Interviewer: The target is a bacterial DUF2141 domain-containing protein: MKLLKLLTLSLLCTVLTVQAETLTVIVTGLENNHGEVQCSLYNKEGTIPDKELNKYYKMQRVSINGTQVKVIFKNLPKGRYAVNVFHDENNNSIIDKGLLMPEEGVGLSNFETINFFHLPNFKKASFLLAEDKEIQMKIIYF

The binder is a nanobody, numbered sequentially along its chain, and it starts as: DVQLVESGGGLVQPGGSLRLSCAASESLSKTNLLAWYRQGPGEQRELVAVITRSGKAQYADSVKGRFTISRDNAKNMVYLLMSNLRPEDTAVYYCNRLFVGPWGQGTQVTVSS

All structures and binding outcomes here are computational predictions, and none has been measured.

Say whether N32D with S54I raises predicted binding.

Designer: It doesn't; binding is flat, so the starting design remains the incumbent. Asn32 in CDR1 grazes the target's Pro102, Glu103 and Phe142, and aspartate makes similarly faint contact with target Leu99, Met101 and Pro102. In CDR2, Ile54 rests more fully against Phe142 than serine does, but the pair brings no net benefit.

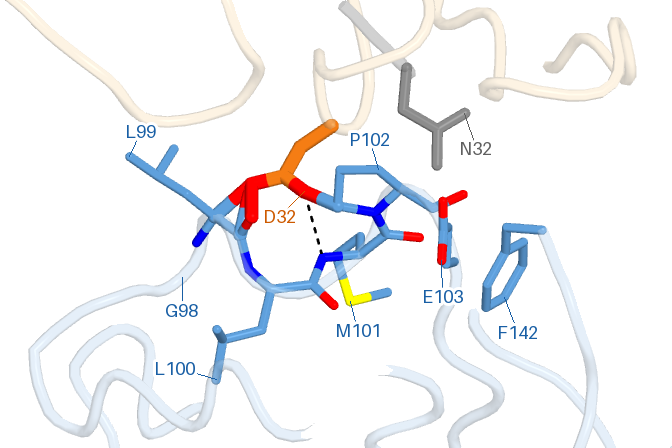
N32D near target Leu99, Met101 and Pro102, with the old side chain gray, the new one orange and target residues blue. Each close-up shows one of several predicted models, with close polar atoms joined by dashes; the text follows the consensus of the predictions, so the two can differ.

Interviewer: Is the variant with L33Y, R53Y and K56R expected to bind less or more avidly than the incumbent?

Designer: About equally avidly. Tyr33 keeps leucine's contact with target Phe116 and adds target Leu100. Tyr53 trades arginine's salt bridge to target Glu103 for packing against Pro102, while Arg56 just reaches target Tyr141. The pose shifts, and the new contacts may merely offset the lost bridge.

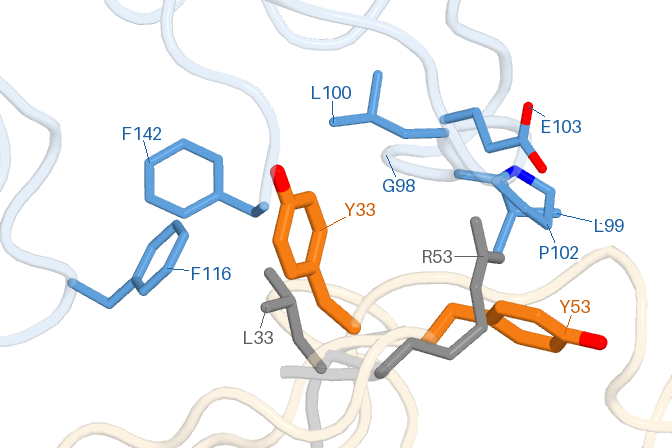
L33Y and R53Y with target Leu100, Pro102, Glu103 and Phe116.

Interviewer: Rate R53W, K56R and R97N as a modification to predicted binding.

Designer: Neutral, most likely. Again the pose shifts and an aromatic ring at binder position 53 exchanges the Glu103 bridge for Pro102. Arg56 hydrogen-bonds to the backbone of target Tyr141, where lysine has no lasting contact. Position 97 in CDR3 has no stable partner either way. The bridge appears replaceable.

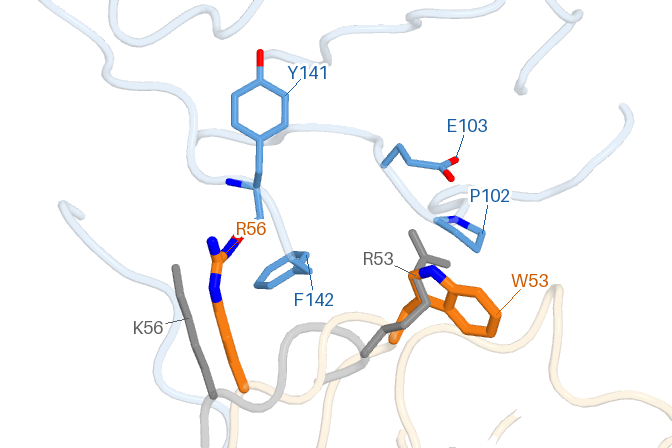
R53W and K56R with target Pro102, Glu103 and Tyr141.

Interviewer: Say whether N32K, L33I and S54D raise predicted binding.

Designer: They don't; it stays level. Lys32 goes beyond asparagine's light touch, hydrogen-bonding to the target's Glu103 backbone and lying against Phe142. Ile33 contacts Phe142 as well as Phe116, while Asp54 loses serine's faint contact. Extra contacts alone do not guarantee a gain.

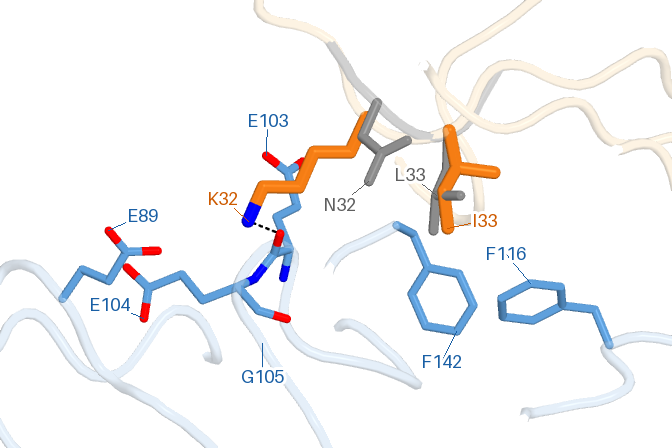
N32K and L33I near target Glu103, Phe116 and Phe142, with the old binder laid onto the new pose.

Interviewer: Should N32R, L33F and Y59F make it bind less or more avidly?

Designer: About equally avidly, by prediction. Arg32 bonds to the Glu103 backbone much as lysine does, and Phe33 spans target Phe116 and Phe142. Binder position 59 skims target Phe117 with or without its hydroxyl. These CDR1 positions seem to accept bulk without rewarding it.

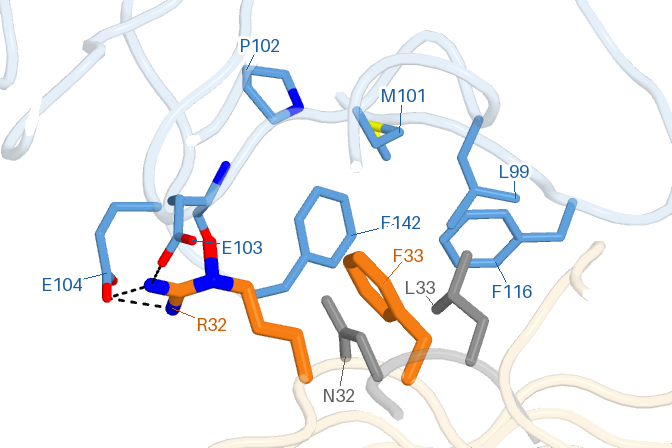
N32R and L33F with target Glu103, Phe116 and Phe142.

Interviewer: Rate T52A with L98Q for its modelled effect on binding.

Designer: Neutral, most likely. Ala52 retains threonine's contact with target Phe142, so the hydroxyl looks dispensable. Gln98 gives up leucine's packing against Phe116 and only brushes target Lys97. The binder's neighboring Phe99 now meets Phe116, which may compensate.

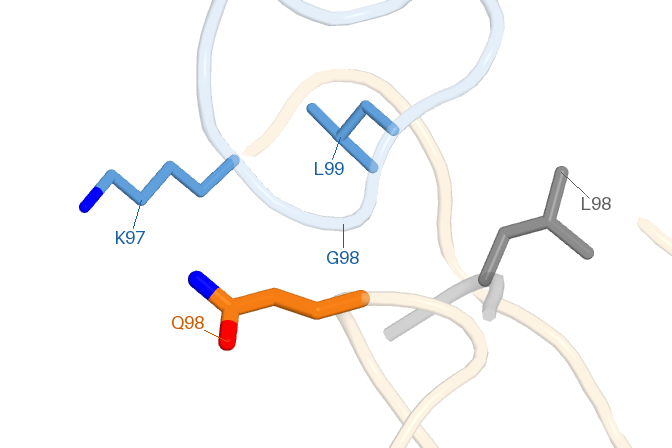
L98Q near target Lys97, Gly98 and Leu99, with the old binder laid onto the new pose.

Interviewer: Say whether S54R with V100S raises predicted binding.

Designer: It does, and this variant becomes the incumbent. Where Ser54 hardly reaches Phe142, arginine forms a salt bridge with target Glu31 and lies against Tyr141 and Phe142. Its long chain and flat, charged tip suit an acid beside aromatic rings. Ser100 loses valine's slight contact with target Gly98. Arg54 is the likelier contributor, though the mutations aren't separated.

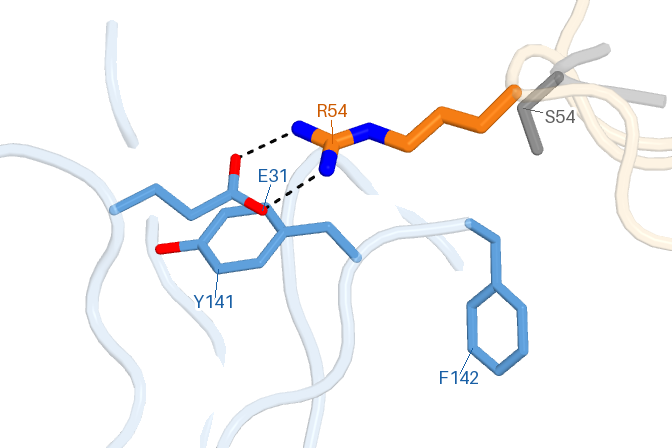
S54R with target Glu31, Tyr141 and Phe142.

Interviewer: Against that incumbent, do L33F, Q58N and F99Y give less or more avid binding?

Designer: Far less avid, the prediction says, so they are dropped. Gln58 in CDR2 hydrogen-bonds to the backbone of target Ile114 and Phe116 and nestles against Phe116 and Phe117. The shorter asparagine loses the Ile114 bond and the Phe116 packing. Tyr99 also loosens phenylalanine's hold on target Leu119. Phe33 adds Phe142, as in an earlier neutral variant, so I suspect the other two mutations.

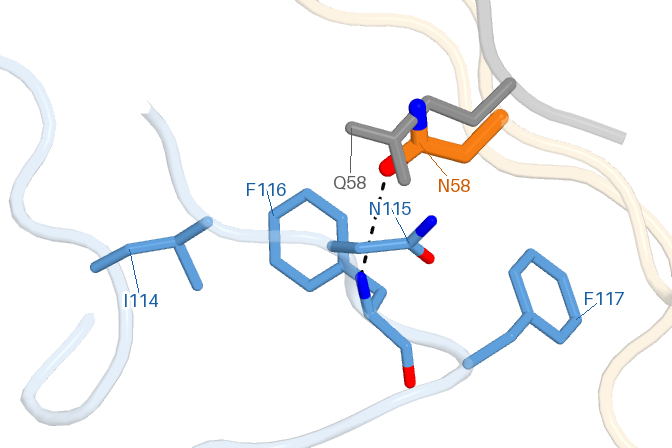
Q58N with target Ile114, Asn115, Phe116 and Phe117.

Interviewer: Rate R53T with R54K for predicted binding.

Designer: Harmful, most likely. In this incumbent, Arg53 only grazes target Phe142, and threonine does the same. Lys54 keeps the Glu31 bridge and the Phe142 contact, but swaps packing against Tyr141 for a bond to its backbone. Arginine's flat tip may fit better, though the contacts don't clearly explain the decline.

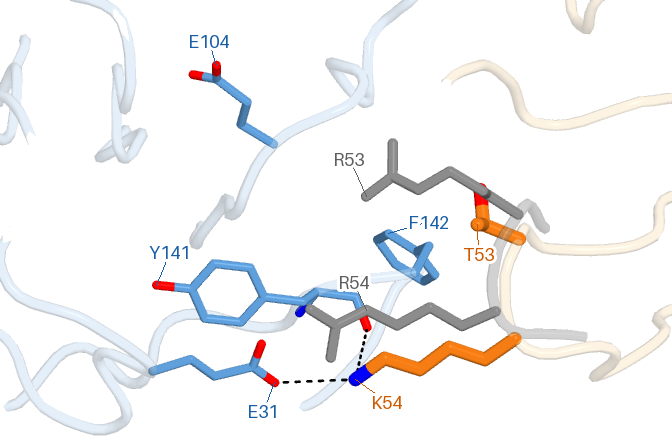
R54K and R53T with target Glu31, Tyr141 and Phe142.

Interviewer: Say whether R53I with Q58I raises predicted binding.

Designer: It doesn't; it lowers it. Ile53 is as peripheral as arginine. Ile58 still sits against target Phe116 and Phe117, but its side chain cannot hydrogen-bond, and both backbone bonds vanish. The binder's Val50 also leaves Phe117. Together with the asparagine variant, this suggests that position 58 needs both glutamine's reach and its amide.

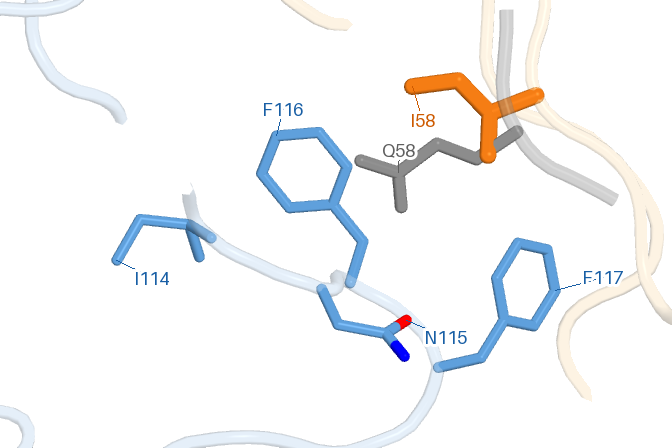
Q58I with target Ile114, Phe116 and Phe117.

Interviewer: Would R54Y with L98P bind less or more avidly?

Designer: Far less avidly, in the model. Tyr54 keeps target Phe142 but loses the Glu31 bridge and Tyr141. Pro98 drops leucine's contact with Phe116, and Val50 slips off Phe117. Since the Gln98 variant tolerates losing that leucine contact, proline may additionally distort the CDR3 backbone.

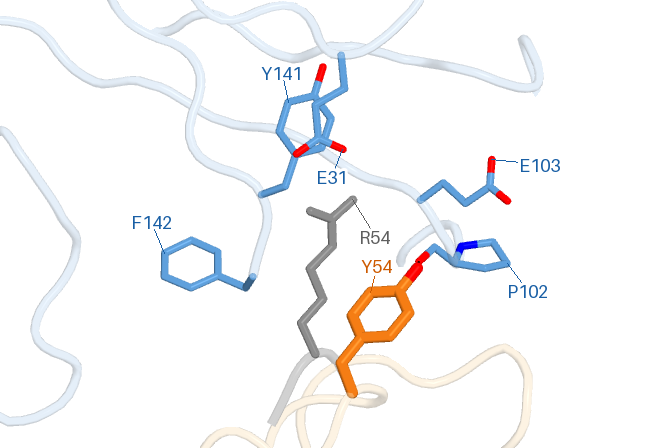
R54Y with target Glu31, Tyr141 and Phe142.

Interviewer: Rate L28I, N32G and T52S for expected binding.

Designer: Neutral, most likely, so the incumbent stays. Binder position 28 has no lasting target contact in either form. The incumbent's Asn32 hydrogen-bonds to the backbone of target Pro102 and Glu103, whereas glycine only skims them, so those bonds seem to contribute little. Ser52 preserves the Phe142 contact.

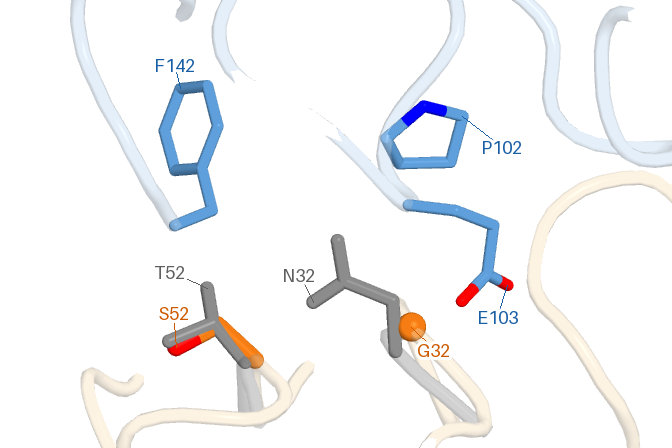
N32G and T52S with target Pro102, Glu103 and Phe142.

Interviewer: Say whether L33F with R54Y raises predicted binding.

Designer: It doesn't; it lowers it. Phe33 adds target Leu99 and Phe142 to leucine's Phe116 contact, but the pose shifts, and Tyr54 keeps only a faint touch on Phe142. Both Tyr54 variants lose Glu31 and Tyr141 and both decline, which suggests a ring cannot stand in for arginine here.

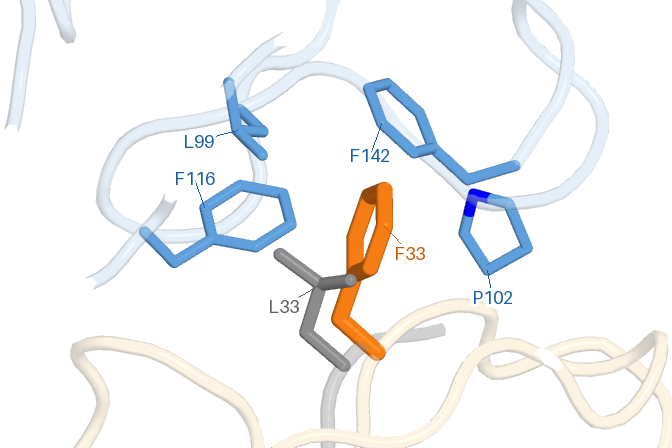
L33F with target Leu99, Phe116 and Phe142.

Interviewer: Is the variant with N32D, R54K and F99L predicted to bind less or more avidly?

Designer: Less avidly. Asp32 keeps the backbone bond to target Glu103 but loses the one to Pro102. Lys54 retains all of arginine's partners. Leu99 leaves target Leu119 and only brushes Met101. That lost hydrophobic contact is a plausible cause, but both Lys54 variants decline, so lysine may share responsibility.

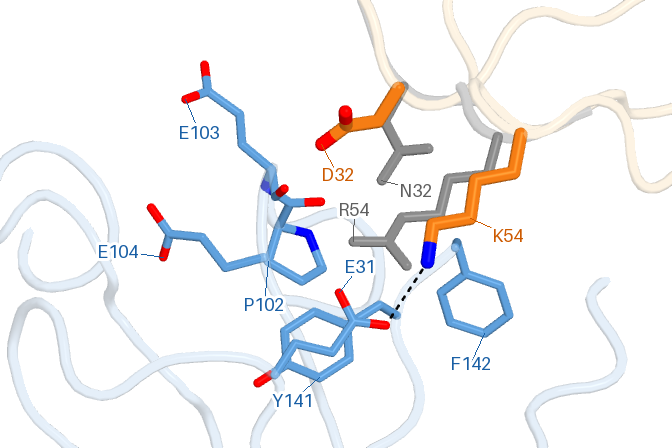
N32D and R54K with target Glu31, Glu103, Tyr141 and Phe142.

Interviewer: Rate L33E, Y59R and L98F for modelled binding.

Designer: Neutral, most likely. Even glutamate at binder position 33 keeps the Phe116 contact, presumably through its carbon stem. Arg59 stays at the fringe of Phe117, like tyrosine. Phe98 adds target Leu119 to Phe116, while Val50 loses Phe117. Contacts rearrange without a net gain, and nothing is carried forward.

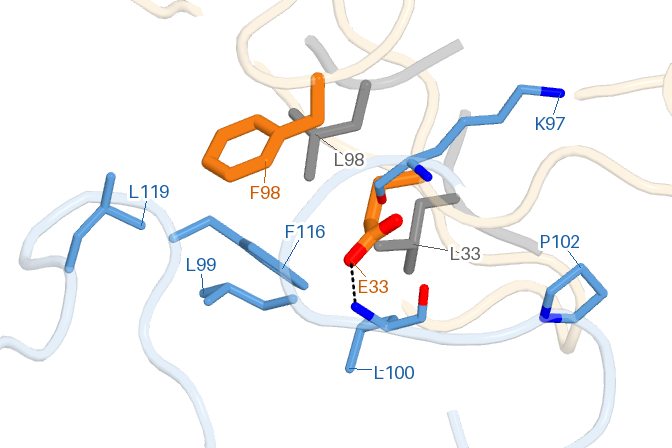
L33E and L98F with target Phe116 and Leu119.

Interviewer: Say whether T52S, R53F and A57T raise predicted binding.

Designer: They do, and all three are kept. Phe53 replaces arginine's glancing contact with Phe142 by packing against target Pro102, a ring that pairs well with aromatics. Ser52 still meets Phe142, and position 57 has no steady partner before or after. The binder's Lys30, Leu33 and Leu47 gain contacts with target Met101, Phe142 and Phe116, respectively. Phe53 is the likeliest contributor, but it isn't isolated. Tyrosine and tryptophan reach Pro102 in neutral variants, perhaps because there they displace a salt bridge that this incumbent already lacks.

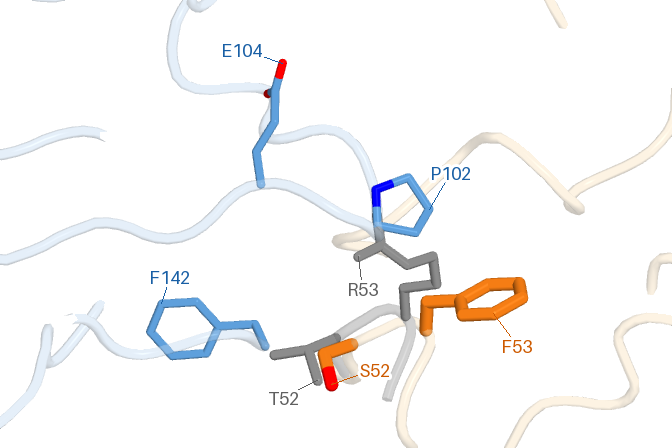
R53F and T52S with target Pro102 and Phe142.

Interviewer: Which design is best overall?

Designer: This last one, carrying T52S, R53F, S54R, A57T and V100S. It is predicted to bind far better than the start, with a confidently modelled interface. Its sequence is: DVQLVESGGGLVQPGGSLRLSCAASESLSKTNLLAWYRQGPGEQRELVAVISFRGKTQYADSVKGRFTISRDNAKNMVYLLMSNLRPEDTAVYYCNRLFSGPWGQGTQVTVSS

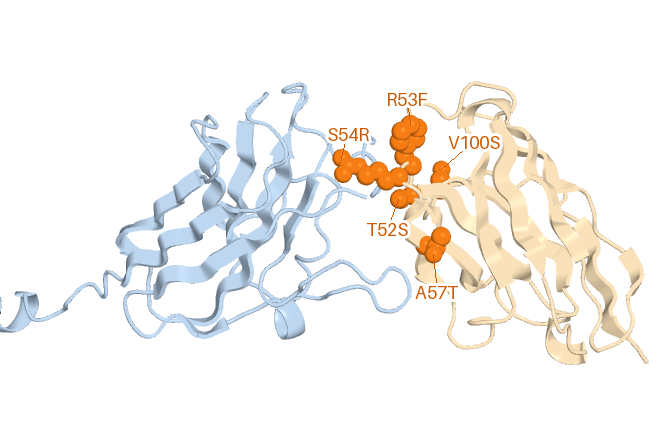
The whole final complex, with the target pale blue, the binder pale orange and side chains that differ from the start as orange spheres.

Interviewer: What does this target want from a binder?

Designer: The predictions favor hydrophobic cover for its loops, secured by a few polar contacts. The binder's Leu33, Leu47, Val50, Ala60, Leu98 and Phe99 surround target Phe116 and Phe117, with Phe99 also reaching Leu119. Glutamine at 58 bonds to the target backbone there. Near the target's C-terminus, the predictions favor arginine at 54 for Glu31, Tyr141 and Phe142, a small residue at 52, and phenylalanine at 53 against Pro102. Lys56 adds a bond to the Tyr141 backbone.

Binder positions 32, 33 and 59 tolerate varied side chains without clear reward. The changes to avoid are replacing Gln58 or Phe99, exchanging Arg54 for lysine or tyrosine, and putting proline at 98. Threonine and isoleucine at 53 also appear only in variants predicted to be weaker. Every variant combines mutations, so each of these preferences is an inference.